Side-chain replacements in a minibinder against a bacterial SRPBCC family protein

Target, a bacterial SRPBCC family protein: MGCYNSIVIEAPAEKVWDVLRNFHDLSWARNVVTKVEIVGDKPFFEVGAKRIVNGTFYETLLSFDNHAKKFSYSIDDGPGPASKDNLFGYVGELTVFSVTDNNSSFVLWKTTWELEKNEGVAQFLNPLYKALLQDLKTYII

Starting binder, 85 residues: DKVLIASRFSPSVNEEISVKLLLEGDNYSGVFILPDDDDPHDVIFGGVTFDSNGNLVDMFPSEPLTPEELEELEKLAKEVIAAAQ

A model of the two together, with the target as the first chain:
Amino acid sequence: MGCYNSIVIEAPAEKVWDVLRNFHDLSWARNVVTKVEIVGDKPFFEVGAKRIVNGTFYETLLSFDNHAKKFSYSIDDGPGPASKDNLFGYVGELTVFSVTDNNSSFVLWKTTWELEKNEGVAQFLNPLYKALLQDLKTYII
Amino acid sequence: DKVLIASRFSPSVNEEISVKLLLEGDNYSGVFILPDDDDPHDVIFGGVTFDSNGNLVDMFPSEPLTPEELEELEKLAKEVIAAAQ
Repeated sequence: MGCYNSIVIEAPAEKVWDVLRNFHDLSWARNVVTKVEIVGDKPFFEVGAKRIVNGTFYETLLSFDNHAKKFSYSIDDGPGPASKDNLFGYVGELTVFSVTDNNSSFVLWKTTWELEKNEGVAQFLNPLYKALLQDLKTYII
Repeated sequence: DKVLIASRFSPSVNEEISVKLLLEGDNYSGVFILPDDDDPHDVIFGGVTFDSNGNLVDMFPSEPLTPEELEELEKLAKEVIAAAQ
């Protein structure tokens, strides 16, 4: 089970990654994210770094690969369909790929989960991913 | 590439109401945000779909909206969709 969302951004992959790589800084997501709280003492690039997005999504960094321009994270708890009582085994993964033909970027947000007790997780999350990727594009261009 | 963004303060629900919508086929789909007036960083948000007349088709909110909040959200969507046509 999961979501697959992507966007092309007419900017070099290094520029896009420099914006996206900070797990604790979602200021680029101005139309979706209103706050990010840093939890604990780990820096944004260290596995186990924690954030709370919009006061309701509790997330933990699972992997960070600066060279591959990739990170993954879990949802530990969230609102409605994303609650810890409904959503299990969630892994979100963001990757920035270089499109070498025109020095642009392909950004992939792939999310998977093992179980949802009640249906509707993808229907809830997909609009959020689409809006976030569009905010990223608008911020950079 | 046809993204509609609108917001306004609604005195009737004492809340800021925002939408970001994209035309997908015959419908406008995207997100809404209602910041809490006591703490604007505490928000109700989620996915939403409106038809071409701005009538609500589907909604996936983080929390339930009151009937008044739904009415104000639909009014904002109708205005922004009508202006785009």

The site on the target combines a helical surface, running from Q123 to D135, with strand residue F57 and loops around V32, N54 and P79. Binder V31, I33, F45 and F60 cover its largely hydrophobic middle, which includes target V32, F57, F124, L128 and A131. Binder K20 and E24 form salt bridges with target D135 and K130, respectively.

All structures and binding effects described here are computed, and none has been measured. Each design is made from and compared with the working design, meaning the best one so far.

Design 1. With H41→I, predicted affinity for the target decreases relative to the starting binder. The histidine sits in a binder loop and rests against target K35, while the isoleucine variant has no reliably modelled binding position. A branched hydrocarbon may be a poor neighbour for this polar part of the site.

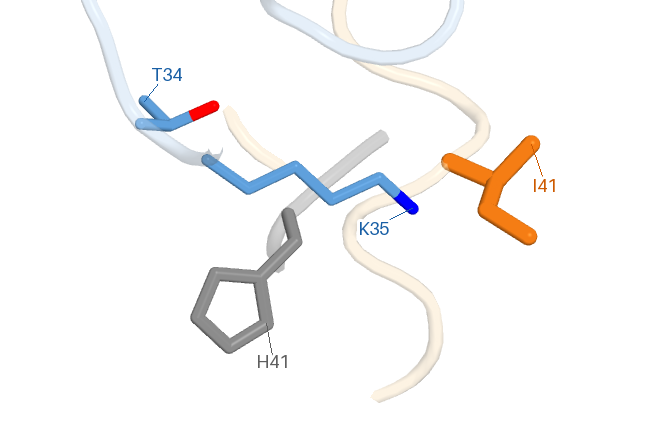
H41→I overlaid on the earlier pose, with the old side chain in gray, the new one in orange and target T34 and K35 in blue. Here and below, any dashes link polar atoms that lie close in one sampled model; some don't hold up in repeat predictions, and the text doesn't count them.

Design 2. The strand replacement G46→Y is predicted to weaken binding greatly. G46, in the binder's fifth strand, only grazes target L128, and with tyrosine the complex becomes uncertain. Glycine probably lets the strand approach the target helix at a spot with no room for a ring.

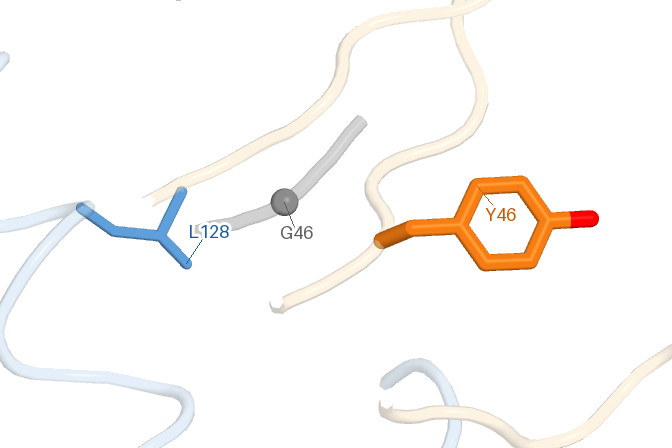
G46→Y beside target L128.

Design 3. In this binder, P61→W sharply reduces predicted binding. The proline, in the sixth strand, makes slight contact with target F124. Tryptophan could in principle stack on that ring, but no dependable arrangement emerges. Either the added bulk or the loss of proline's backbone restraint could be responsible.

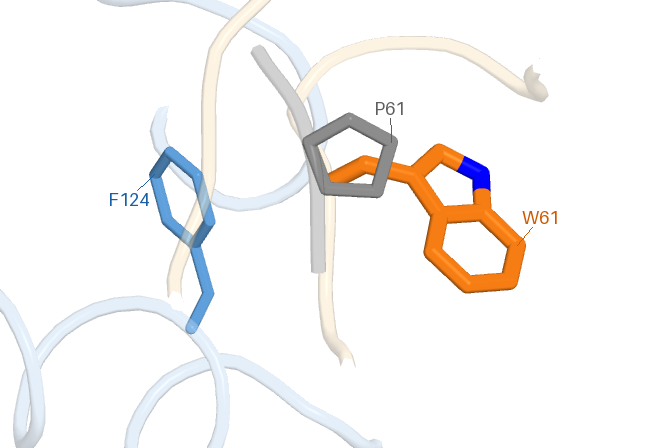
P61→W beside target F124.

Design 4. Given V31→F and V43→P, computed binding drops steeply. Binder V31, in the fourth strand, fits against target L128 and A131, and binder V43, in the fifth, meets target T34 and N54. The variant cannot be placed with confidence. Phenylalanine may crowd the helix, and proline may disrupt the sheet by removing a backbone hydrogen-bond donor, but their effects cannot be separated.

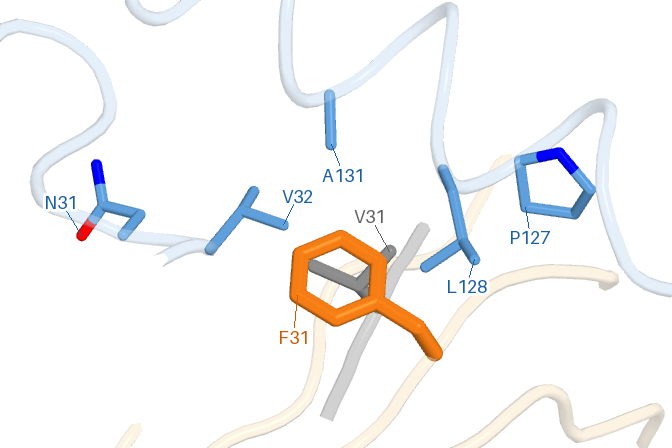
V31→F among target N31, V32, P127, L128 and A131.

Design 5. Following H41→D and F45→L, predicted affinity increases greatly. In the binder loop, histidine's packing against target K35 gives way to light aspartate contacts with target K35, N54 and G55. In the fifth strand, leucine keeps phenylalanine's contacts with target F57 and L128 but gives up T56. Binder V3 also stops packing against target Q134. Leucine may fit the hydrophobic patch more easily, and an acid may suit the nearby lysine, though neither replacement can be credited alone. Both are carried forward in the new working design.

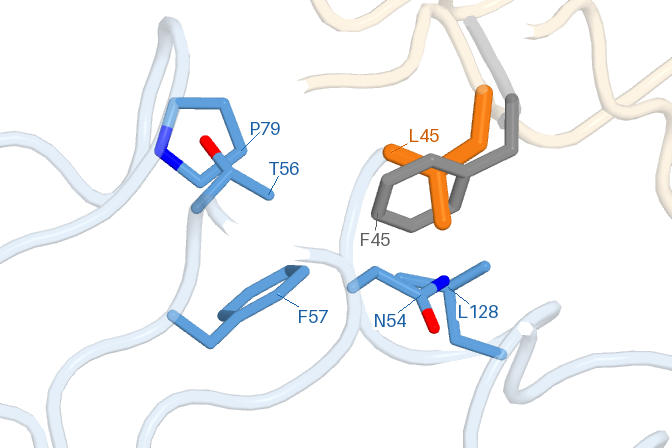
F45→L among target N54, T56, F57, P79 and L128.

Design 6. The paired replacements V31→M and G47→R are expected to weaken binding severely. In the working design, binder V31 nestles against target P127, L128 and A131, and G47, in the fifth strand, brushes P127. No trustworthy pose is found for the variant. Both replacements add length facing the same stretch of helix, so crowding by either is plausible.

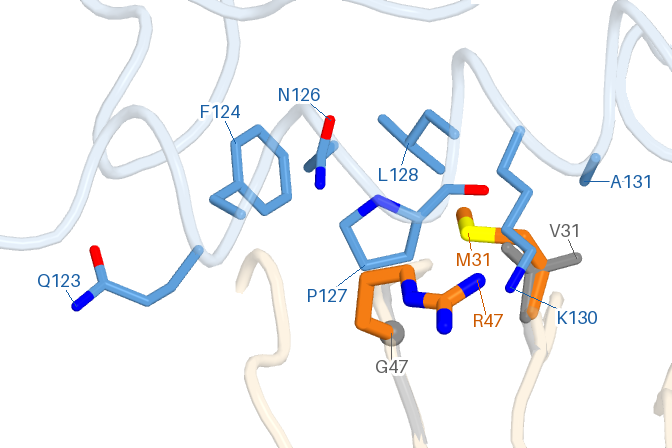
V31→M and G47→R overlaid on the earlier pose, near target F124, P127, L128 and A131.

Design 7. In this binder, D41→G does not appreciably alter predicted binding. Glycine keeps the loop's glancing contacts with target K35, N54 and G55 and adds one with T34. The aspartate side chain therefore seems dispensable in this setting. The working design retains D41.

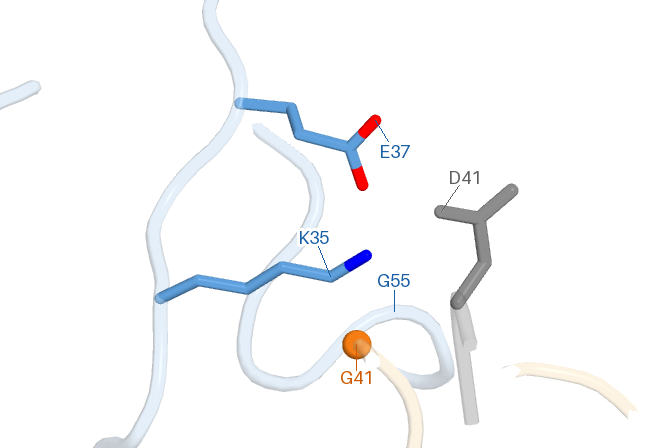
D41→G near target K35, E37 and G55.

Design 8. Modelled binding, given E24→T and S62→Q, falls far below that of the working design. Binder E24, in the second strand, pairs with target K130, and loop residue S62 lies against target P79 and F124. How the variant sits is unresolved. Threonine cannot supply the salt bridge and glutamine may be too long for serine's place, so either could account for the loss.

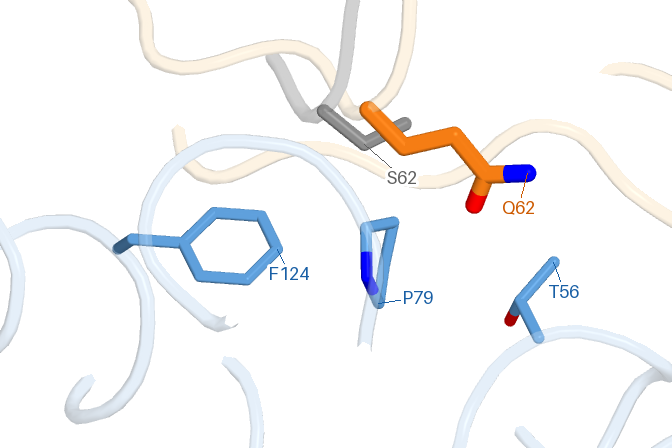
S62→Q near target T56, P79 and F124.

Design 9. After V43→S and L45→P, predicted affinity decreases sharply. These fifth-strand positions hold valine against target N54 and leucine against target F57 and L128, and their replacements leave the interface poorly defined. Proline probably distorts the strand while removing hydrophobic packing, but serine, a weaker strand former than valine, may contribute too.

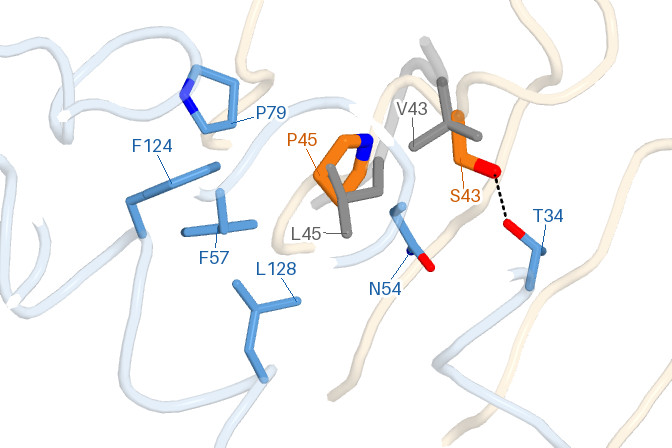
L45→P and V43→S with target T34, N54, F57, P79, F124 and L128.

Design 10. The single replacement V31→K greatly weakens computed binding. Valine's fit against target P127, L128 and A131 is exchanged for an uncertain pose. Because nothing else changes, this design shows that position 31 is sensitive in its own right. A long, charged side chain is presumably costly to bury on this nonpolar surface.

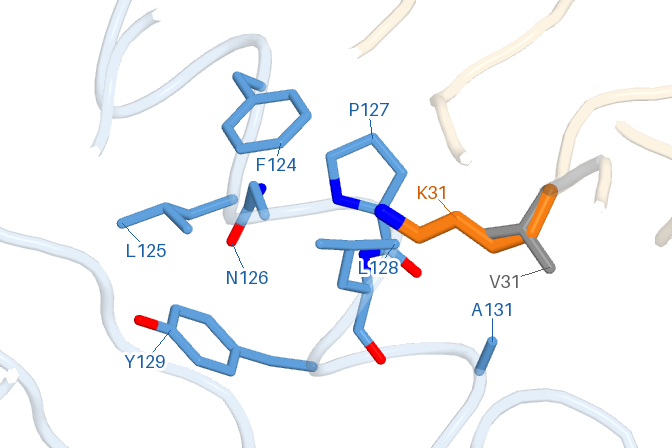
V31→K overlaid on the earlier pose, with target residues including P127, L128 and A131.

Design 11. Together, K20→R and I33→Q reduce predicted binding. Binder K20, in the second strand, touches target N31, hydrogen-bonds to the backbone of A131 and pairs with D135. Arginine keeps the N31 contact and the salt bridge, leans on A131 and hydrogen-bonds to target Q134. In the fourth strand, isoleucine's packing against target V32 and T34 becomes a glutamine hydrogen bond to the V32 backbone. The new polar bonds may not repay the lost hydrophobic contact, although neither replacement is tested alone.

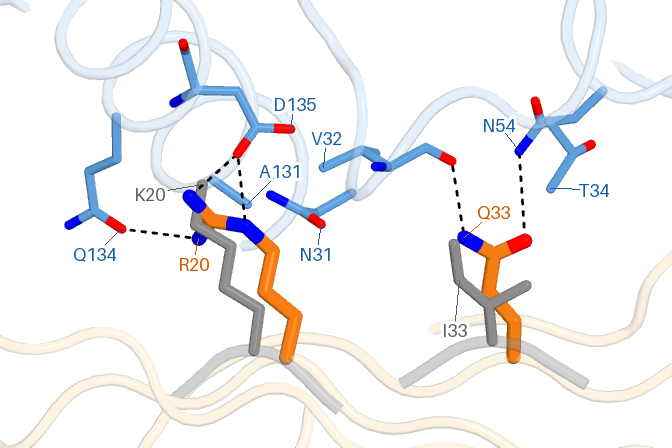
K20→R and I33→Q with target N31, V32, T34, N54, A131, Q134 and D135.

Design 12. Given V31→R, expected binding drops heavily. Where valine lies against target P127, L128 and A131, arginine yields no convincing bound arrangement. As with lysine, the likely difficulty is length combined with a charge that these target residues cannot balance.

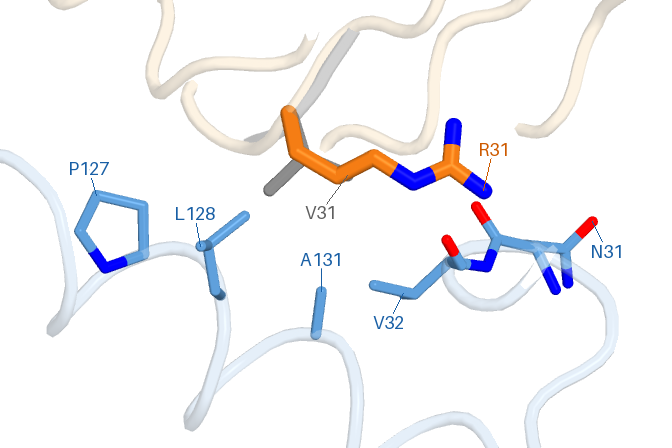
V31→R overlaid on the earlier pose, near target N31, V32, P127, L128 and A131.

Design 13. With F60→T, modelled affinity decreases by a wide margin. The phenylalanine, in the binder's sixth strand, lies against target Q123, and the threonine variant cannot be positioned reliably. The broad ring may cover this end of the helix or support the binder's own sheet in a way that threonine cannot.

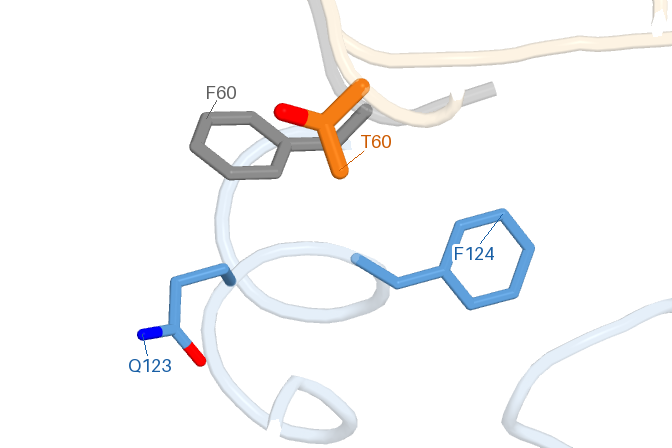
F60→T overlaid on the earlier pose, beside target Q123 and F124.

Design 14. The two leucine replacements I5→L and S62→L are predicted to weaken binding greatly. Binder I5, in the first strand, contacts target N31, and binder S62 meets target P79 and F124. The variant's contacts are uncertain. Both larger residues tried at position 62 accompany large losses, which suggests limited space, but each comes with a second replacement.

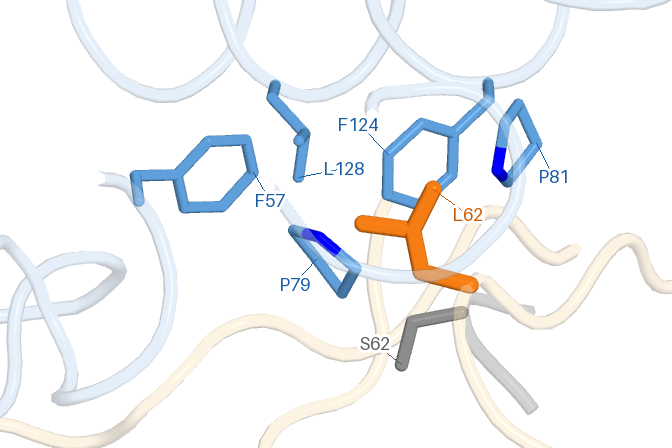
S62→L overlaid on the earlier pose, near target F57, P79, P81, F124 and L128.

Design 15. In this binder, K20→G leaves predicted binding about the same. Glycine keeps none of lysine's contacts with target N31, A131 and D135. Elsewhere, binder V3 regains its packing against target Q134, and binder L45 loses its packing against target F57. The contacts do not readily explain the tolerance, though an exposed salt bridge often adds little net stability. K20 stays in the working design.

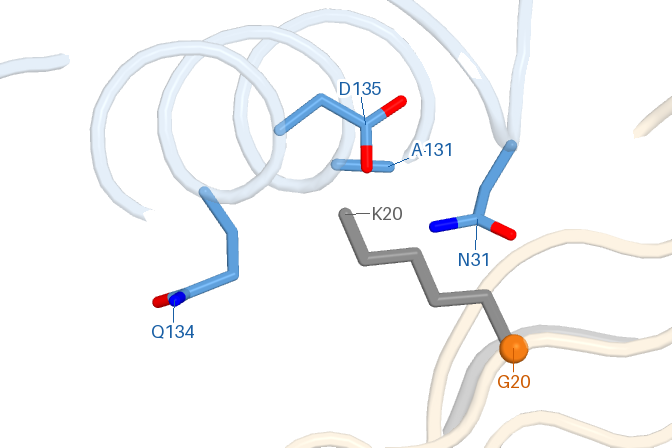
K20→G near target N31, A131, Q134 and D135.

Design 16. Computed binding, given D41→Y, drops. Aspartate lightly touches target K35, N54 and G55, whereas tyrosine finds no lasting contact. Taken with the isoleucine and glycine results, this suggests that the binder loop accommodates small residues better than bulky, more hydrophobic ones.

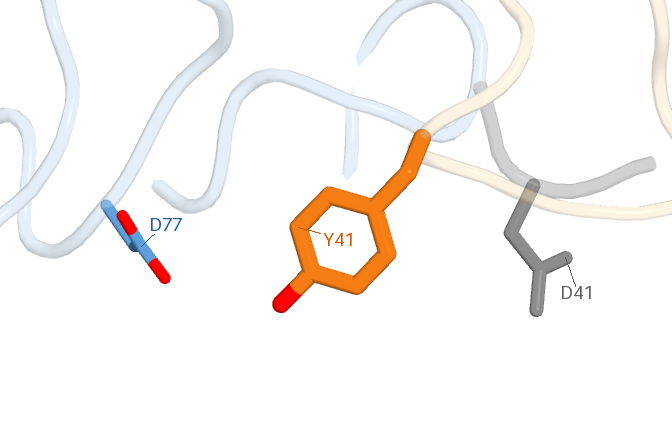
D41→Y with the old binder overlaid on the new pose and target D77 shown.

Design 17. Following P35→V, predicted affinity increases greatly. The proline, in the binder's fourth strand, has no persistent contact with the target, and valine only just reaches target T34. So slight a contact hardly explains the gain. Valine favors strand geometry and restores a backbone NH, so it may steady the sheet and the adjoining loop. In this complex, binder D41 also forms a salt bridge with target K35, while lying near the like charge of target E37. V35 joins the working design.

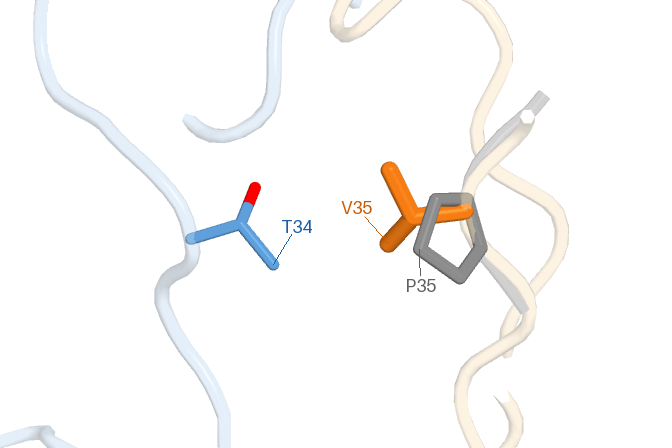
P35→V beside target T34.

Design 18. The first-strand replacement V3→R weakens modelled binding. Valine skims target Q134, while arginine reaches target T138 with a hydrogen bond, and binder K20 stops packing against Q134. The new bond may be too small a return for ordering a long side chain and disturbing its neighbour.

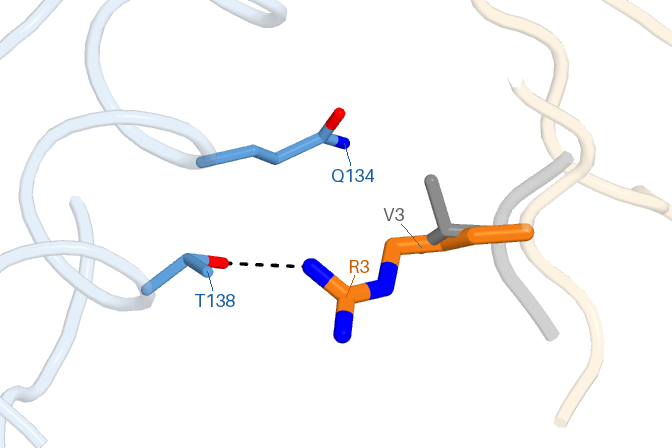
V3→R near target Q134 and T138.

The best design overall is design 17, which carries P35→V, H41→D and F45→L and is predicted to bind far better than the start, with a confidently modelled interface.

Final binder: DKVLIASRFSPSVNEEISVKLLLEGDNYSGVFILVDDDDPDDVILGGVTFDSNGNLVDMFPSEPLTPEELEELEKLAKEVIAAAQ

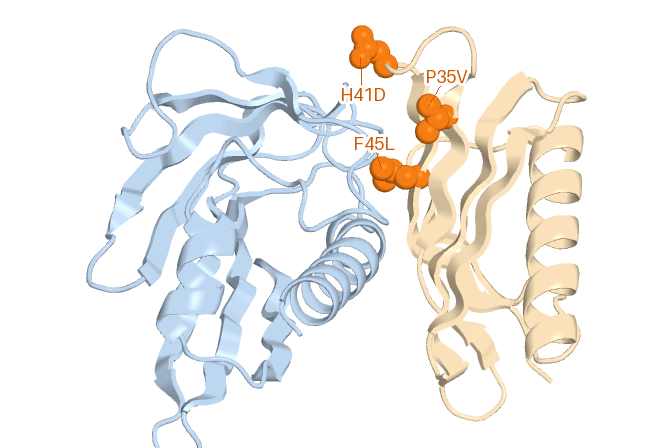
The whole final complex, with the target in pale blue, the binder in pale orange and the side chains that differ from the start as orange spheres.

For this target, the predictions favor a binder sheet that presents modestly sized hydrophobic side chains: V31 against target P127, L128 and A131, and L45 against target F57, F124 and L128, flanked by I33 on target V32 and the ring of F60 on target Q123. Among the residues to keep, V31, V35 and F60 have direct support from single replacements. The case for L45, I33, a small residue at 62 and an acid at 24 opposite target K130 rests on paired ones. At the polar edges, binder position 41 does best with aspartate or glycine, and the lysine at 20 appears optional, although both glycine variants were tested only with proline at 35. The predictions argue against long, positively charged residues at binder positions 3 and 31, bulky hydrophobic residues at 41, large rings in place of G46 or P61 and, less certainly, prolines in the fifth strand.